Biochemist: The target is the iron-sulfur cluster assembly protein CyaY from Buchnera: MKKKLNTKKENNNFYILVNDLFLKIEDNLNLYENEIDIDYEIQDYVMTITFSNKTLIIINKQEPLQQIWLATMQNGYHFDYKNNQWICNRSNKNFWEIFENACSIQSNKDLIFCKK

The starting binder is a nanobody, numbered sequentially along its chain: QVQLVESGGGSVQAGGSLRLSCAASGRTFSSFNMAWFRQAPGKERENVAVILWNGGTTYYAESVKGRFTISRDNAKNTVYLQMNSLKPEDTAVYYCAAQTERLIGIRDPEFYQYWGQGTQVTVSS

Here is the predicted structure of the unmutated complex.
């Protein structure tokens, strides 16, 4: 029975995708370090971004669901990986569309991120 | 523990006004972000307005901007929603809600820990 091997392989792929997403988020935030006053930390696959107005964005993985969860100042979102993108399961919007908008609102700057 | 009790609902003609009140019991009212949500029959509960614990920052749903005003009186442990220029589309049960987590999910019902039982607002044309 190959079920255990497939599940472990899928979990490894999920961790690779999550790590790739977190690296891209860090790269985009670092590009704006001289324009916006933000602080972020990553601990145990939870990224917490703090803006100068004290608002937060929290991003974490939900391994049993194979999802990324994003909490912004305004709302929470759940993303599935499909078609080489993280897609919100309620709105079908891409992660970067939602994340850019939240960061722009919370920083009071019009931010555009360089996605891969 | 916090208990929230809404009042001021009722029936009104389109174009009219109502003022909702939400009395909070318990300590630490001044540290809560407060919000009004509404739920029309067959629809999901939606955020109407938010007022942060500091009393100076407010947020409104687009559909109510310019017509509704949220305010708070920390001395009376009370939150208000002044509703002007009411439309039939504003008909709903209005809920007062409070959250202790600061500045995250402020429009999202899943991020609110305390809820009132709701007050009915009916706007007839």
């Amino acid at each position: 029975m190959k079920k255990k091997l497939n599940t472990k392989k899928e979990n490894n792929n999920f961790y690779i995708l999550v790590n790739d997403l977190f690296l891209k988020i860090e790269d985009n935030l670092n590009l704006y370090e001289n324009e916006i006053d933000i602080d972020y930390e990553i601990q145990d696959y939870v990224m917490t971004i703090t803006f100068s107005n004290k608002t937060l964005i929290i991003i974490n993985k939900q391994e049993p669901l194979q999802q990324i969860w994003l909490a912004t100042m305004q709302n929470g979102y759940h993303f599935d990986y499909k078609n080489n993108q993280w897609i919100c399961n309620r709105s079908n919007k891409n992660f970067w569309e939602i994340f850019e908008n939240a960061c722009s609102i919370q920083s009071n700057k019009d931010l555009i991120f360089c996605k891969k | 523990q916090v208990q929230l009790v809404e009042s001021g609902g009722g029936s009104v003609q389109a174009g009219g006004s109502l003022r909702l009140s939400c009395a909070a019991s318990g300590r630490t009212f001044s540290s809560f972000n407060m919000a009004w949500f509404r739920q029309a029959p067959g629809k999901e509960r939606e955020n109407v307005a938010v007022i942060l614990w500091n009393g100076g920052t407010t947020y409104y749903a687009e559909s109510v901007k310019g017509r509704f005003t949220i305010s708070r009186d920390n001395a009376k442990n009370t939150v208000y929603l002044q509703m002007n220029s009411l439309k039939p589309e504003d008909t709903a049960v209005y809920y007062c809600a409070a959250q202790t987590e600061r500045l995250i999910g402020i429009r999202d019902p899943e991020f609110y820990q305390y809820w009132g039982q709701g007050t009915q607002v009916t706007v007839s044309s």

Where do they meet?

Structural biologist: Around the target's strand residues Thr55, Leu56, Ile58, Ala71 and Gly76, and its Thr72 to Asn75 loop. The binder's CDR3 hydrogen-bonds to that loop backbone to backbone, with hydrophobic side chains packed alongside. Every structure and change in binding here is predicted, not measured.

Biochemist: Do R102V, L103Q and R107N in CDR3 leave affinity intact?

Structural biologist: No, predicted affinity drops. In the starting design, Arg102 grazes the target's Leu56, Leu103 rests against its Lys54 and Thr55, and Arg107 hydrogen-bonds to its Gln74. Polar glutamine may suit leucine's spot poorly, but the mutant has no reliable pose to show that.

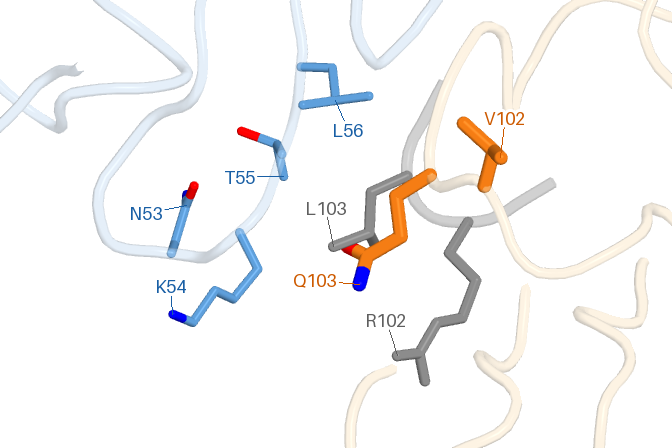
L103Q and R102V beside the target's Lys54, Thr55 and Leu56, with old side chains gray, new ones orange and target residues blue. The close-ups each come from a single predicted structure, whose polar contacts are dashed; a bond that most other predictions lack is treated as absent in the text.

Biochemist: Are Y59L, L103G and F111Y beneficial, detrimental or neutral?

Structural biologist: Strongly detrimental, by prediction, with no dependable pose. The incumbent packs CDR2's Tyr59 on the target's Met73, and CDR3's Phe111 on its Ala71 and Gly76. These mutations remove one ring, add a hydroxyl to the other and strip away Leu103's side chain, so lost hydrophobic packing is plausible.

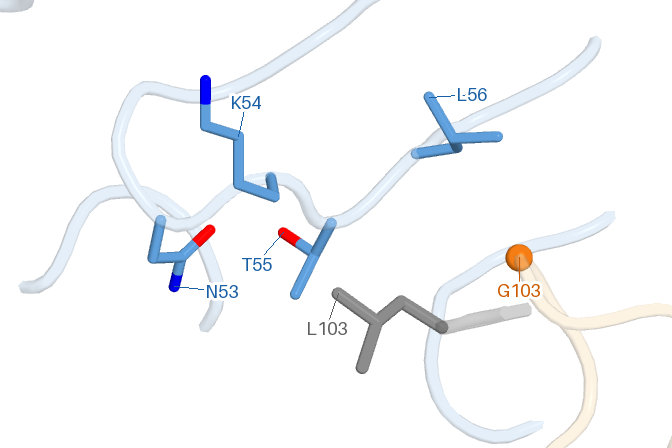
L103G, laid onto the earlier pose, near the target's Lys54, Thr55 and Leu56.

Biochemist: Does the mutant with W53Y and I104V outperform the incumbent?

Structural biologist: It does in the prediction, and becomes the incumbent. Ile104 in CDR3 touches the target's Ile58 and Ala71, while the shorter valine keeps only Ala71. Neither residue at CDR2 position 53 makes steady contact. Valine may fit more easily, but the contacts don't explain the gain.

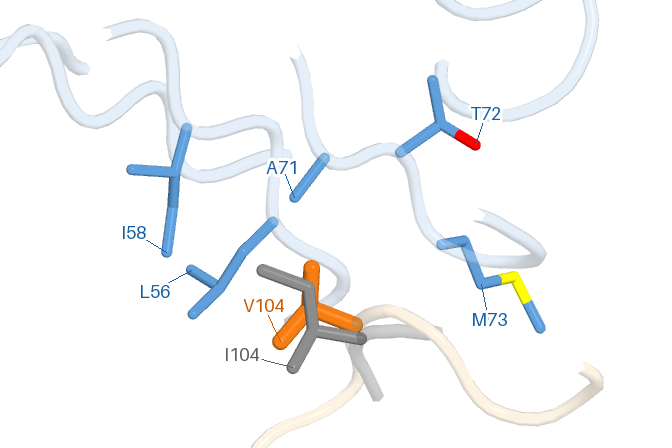
I104V among the target's Leu56, Ile58 and Ala71.

Biochemist: After Y59N, R102Y and L103Y, does it bind more or less avidly?

Structural biologist: Far less avidly, the prediction suggests. Asparagine lacks the ring that Tyr59 sets against the target's Met73, and two tyrosines might crowd the strand around its Leu56. With the pose uncertain, that is conjecture.

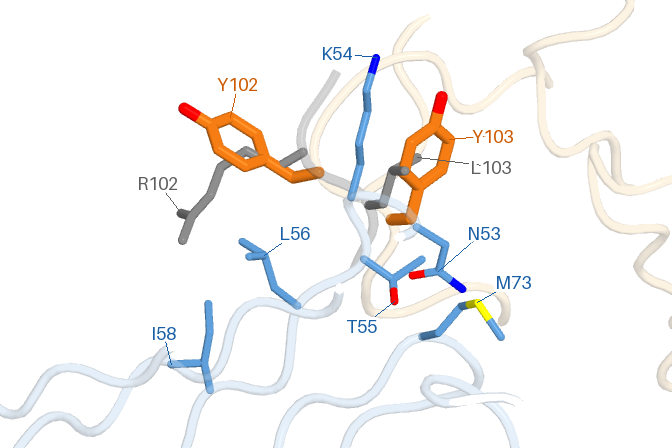
L103Y and R102Y near the target's Thr55, Leu56 and Ile58.

Biochemist: Is binding lost with F32L, Q99K and R107N?

Structural biologist: No, predicted binding improves, and all three carry forward. Asn107 keeps arginine's backbone hydrogen bond and packing with the target's Gln74, but loses an additional hydrogen bond. Positions 32 in CDR1 and 99 in CDR3 make no steady contact before or after. The gain is unexplained, though a long, positive side chain seems dispensable at 107.

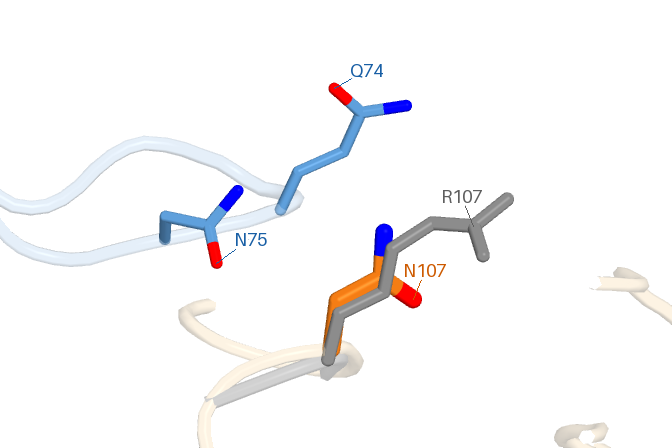
R107N beside the target's Gln74 and Asn75.

Biochemist: Do L103F and Q113D make a better or a worse binder?

Structural biologist: A much worse one, as modelled. Phe103 retains leucine's packing on the target's Lys54 and Thr55 and its backbone bond to Leu56, while the binder's Val104 gains the target's Thr72. Position 113 in CDR3 has no steady contact either way. Nothing in those contacts accounts for the loss.

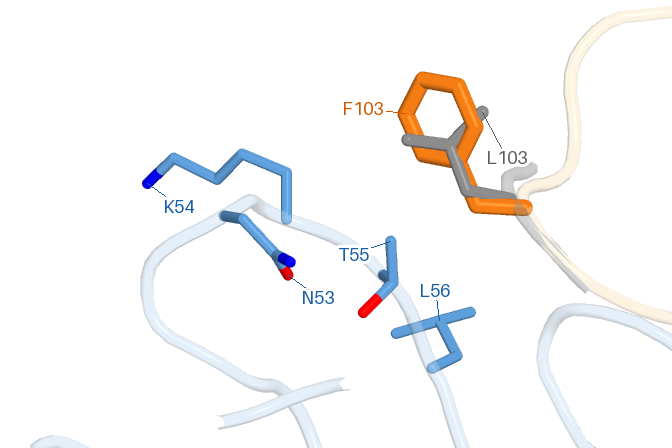
L103F against the target's Lys54, Thr55 and Leu56.

Biochemist: Does affinity survive L103P, G105V and N107R?

Structural biologist: No, predicted affinity falls sharply, and no convincing pose emerges. The incumbent's Leu103 bonds through its backbone to the target's Leu56, and Gly105 to its Thr72 and Met73. Proline has no amide hydrogen to donate, and valine restricts a backbone that glycine leaves flexible, so either could disturb that pairing. Arg107 simply restores the starting residue.

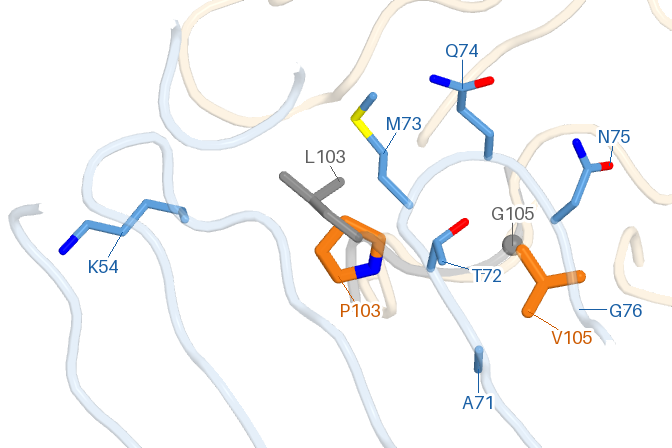
G105V and L103P near the target's Lys54, Thr72 and Met73.

Biochemist: How would you label E101D with L103F?

Structural biologist: Highly detrimental, as computed. Phe103 still lies against the target's Lys54 and Thr55, but the backbone bond to its Leu56 disappears. The binder's Val104 again gains the target's Thr72, and CDR3 position 101 has no steady contact with either side chain. Two losses sharing phenylalanine cast suspicion on the ring.

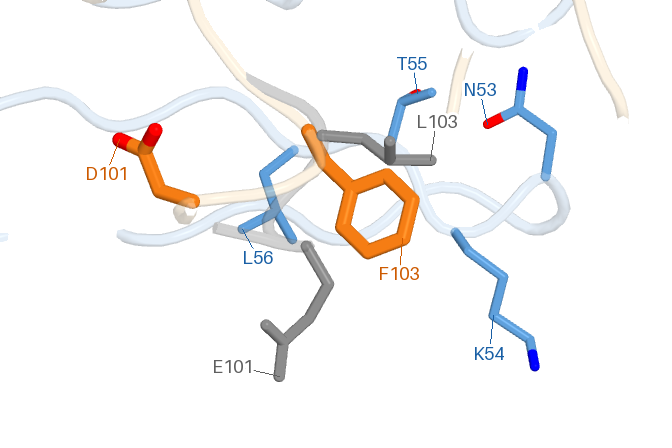
L103F and E101D near the target's Lys54, Thr55 and Leu56.

Biochemist: Is it correct that G55D, E101D and R102P together beat the incumbent?

Structural biologist: Correct, according to the prediction, so this is the new incumbent. Arg102 packs on the target's Leu56, whereas Pro102 sits on its Ile58. The binder's Leu103 gives up the target's Lys54, Thr55 and the Leu56 backbone bond, and settles on Met73. The binder's Val104 adds the target's Leu56 and Thr72.

Neither new aspartate, in CDR2 or CDR3, makes steady contact. Proline may brace the loop in a better hydrophobic fit, though the three mutations share the credit.

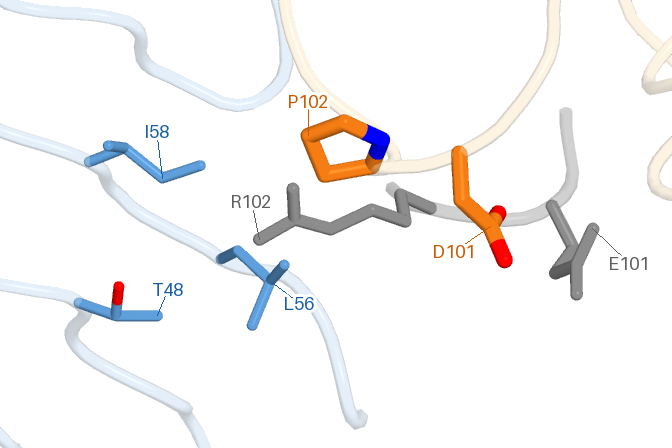
R102P and E101D near the target's Thr48, Leu56 and Ile58.

Biochemist: With Y59S, I106V and N107F, is binding tighter or looser?

Structural biologist: Much looser, the prediction indicates, and the pose is unresolved. The incumbent's Tyr59 and Ile106 both pack on the target's Met73, and Ile106 also pairs with the backbone of Met73 and Gln74. Shrinking both could uncover the methionine. What Phe107 does beside the target's Gln74 is unknown.

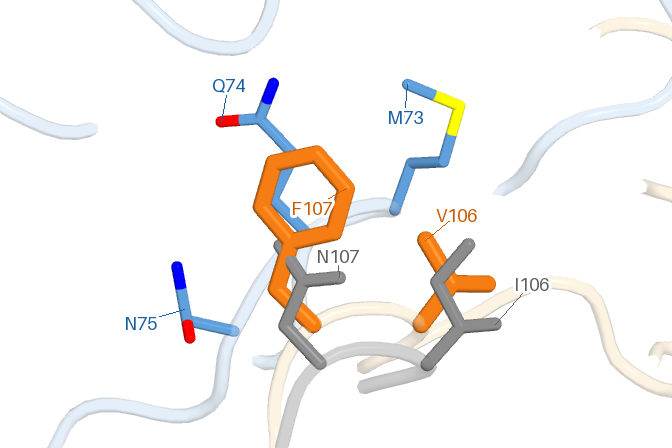
I106V and N107F by the target's Met73, Gln74 and Asn75.

Biochemist: Do P102K, L103N and N107Y cost any binding?

Structural biologist: Yes, predicted binding declines steeply. Lys102 lies on the target's Leu56 instead of its Ile58, and Asn103 only brushes Met73, where leucine packs. Tyr107 preserves asparagine's contacts with the target's Gln74. A polar amide is a poor partner for methionine, which may be part of the cost.

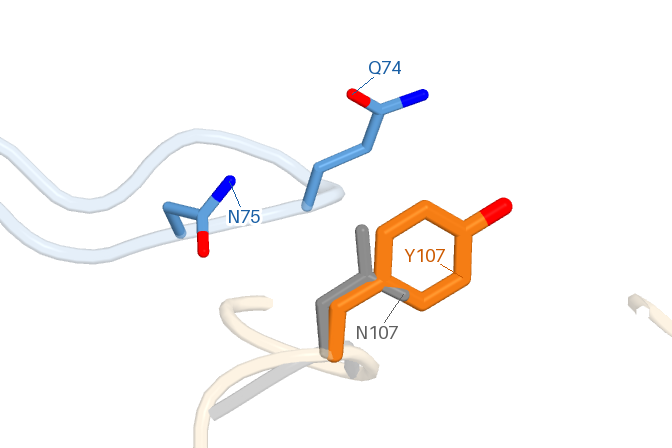
N107Y beside the target's Gln74 and Asn75.

Biochemist: Better or worse with Y53S, N54G and V104I?

Structural biologist: Far worse, in the prediction. Ile104 touches the same target residues as valine now does: Leu56, Ile58, Ala71 and Thr72. The binder's Pro102, however, shifts from the target's Ile58 to Leu56, perhaps nudged by the extra carbon. The two CDR2 positions make no steady contact but could affect loop shape.

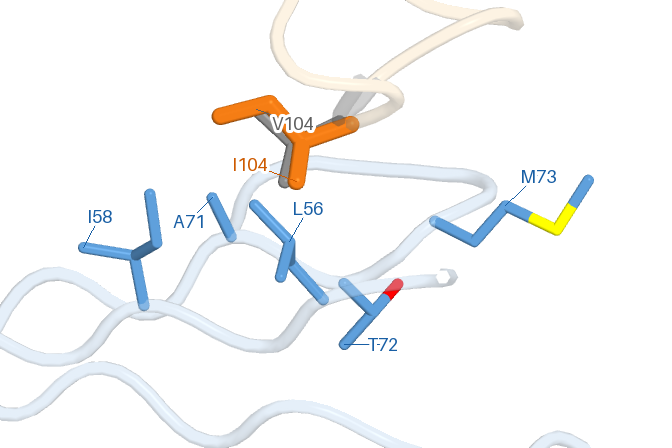
V104I among the target's Leu56, Ile58, Ala71 and Thr72.

Biochemist: Is affinity intact with Y53S, V104I and N107G?

Structural biologist: No, computed affinity drops heavily. Ile104 reaches only the target's Ile58 and Ala71, and Gly107 keeps the backbone bond to its Gln74 without the packing. The binder's Pro102 and Leu103 lose their hydrophobic partners, although its Asp108 gains a backbone bond to the target's Gln74. Ser53 still makes no steady contact. Both this mutant and the previous one pair Y53S with V104I, so their effects cannot be separated.

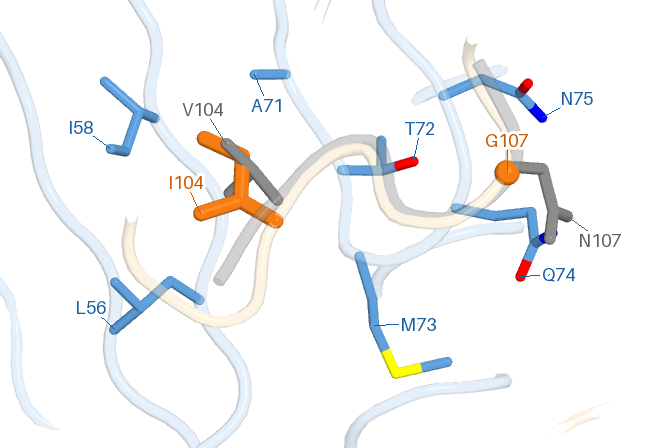
V104I and N107G near the target's Ile58, Ala71 and Gln74.

Biochemist: Which label fits D55G with L103F?

Structural biologist: Detrimental, by a wide predicted margin. Phe103 keeps leucine's contact with the target's Met73 and adds its Thr55, while the binder's position 55 remains without steady contact. Extra contact need not mean better fit: phenylalanine at 103 has now lost alongside three different partner mutations.

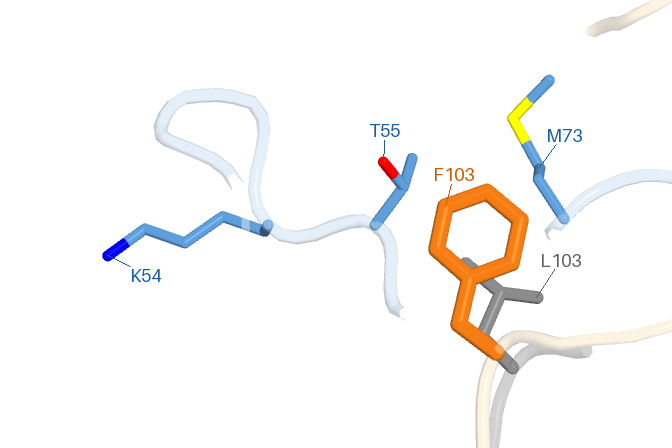
L103F near the target's Thr55 and Met73.

Biochemist: Does the mutant with Y59W and N107T outperform the incumbent?

Structural biologist: No, it is predicted to underperform badly. Trp59 packs on the target's Gln74 rather than Met73. Thr107 keeps the backbone pairing with that glutamine and trades packing for another hydrogen bond to its backbone. The added bond may not repay the lost cover over methionine.

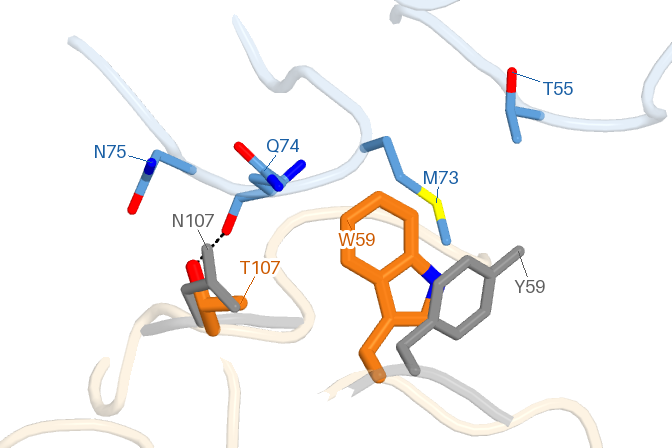
N107T and Y59W around the target's Met73, Gln74 and Asn75.

Biochemist: More or less avid binding after Y59F and F111G?

Structural biologist: Much less, going by the prediction, with no trustworthy pose. Phe59 keeps a ring that could meet the target's Met73, whereas Gly111 has none to lay over its Ala71 and Gly76. That looks the harsher change, but losing tyrosine's hydroxyl could also matter.

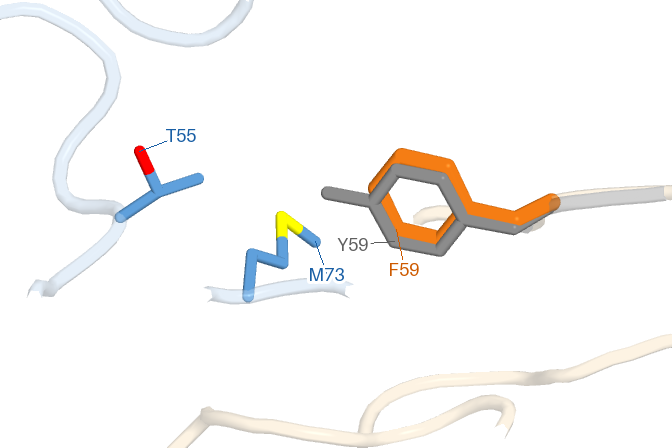
Y59F, laid onto the earlier pose, near the target's Thr55 and Met73.

Biochemist: Which design is best overall?

Structural biologist: The incumbent carrying F32L, W53Y, G55D, Q99K, E101D, R102P, I104V and R107N. It has a confidently modelled interface and is predicted to bind far better than the starting design.

Its sequence is: QVQLVESGGGSVQAGGSLRLSCAASGRTFSSLNMAWFRQAPGKERENVAVILYNDGTTYYAESVKGRFTISRDNAKNTVYLQMNSLKPEDTAVYYCAAKTDPLVGINDPEFYQYWGQGTQVTVSS

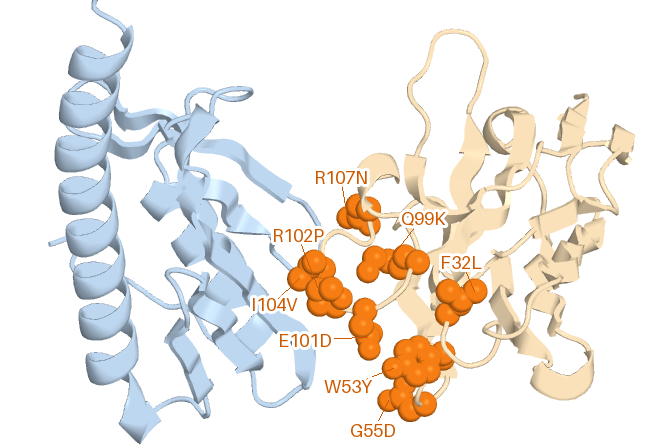
The whole final complex, with the target pale blue, the binder pale orange and side chains that differ from the start as orange spheres.

Biochemist: What does this target want from a binder?

Structural biologist: The predictions favor a CDR3 that pairs its backbone with the target's Thr72 to Gln74, using Gly105, Ile106 and Asn107, while Asp108 hydrogen-bonds to the target's Asn75 and Gly76. Around this, they favor compact hydrophobic side chains: Pro102 on the target's Ile58, and Val104 among its Leu56, Ile58, Ala71 and Thr72. The binder's Tyr59, Leu103 and Ile106 cover the target's Met73, and Phe111 supplies a flat ring over its Ala71 and Gly76.

They disfavor replacing the binder's Leu103 with aromatic or polar residues, glycine or proline, and swapping out Tyr59 or Phe111. Enlarging Val104 or Gly105 also looks risky. Every mutant combines several mutations, so these preferences are inferred from patterns rather than established one residue at a time.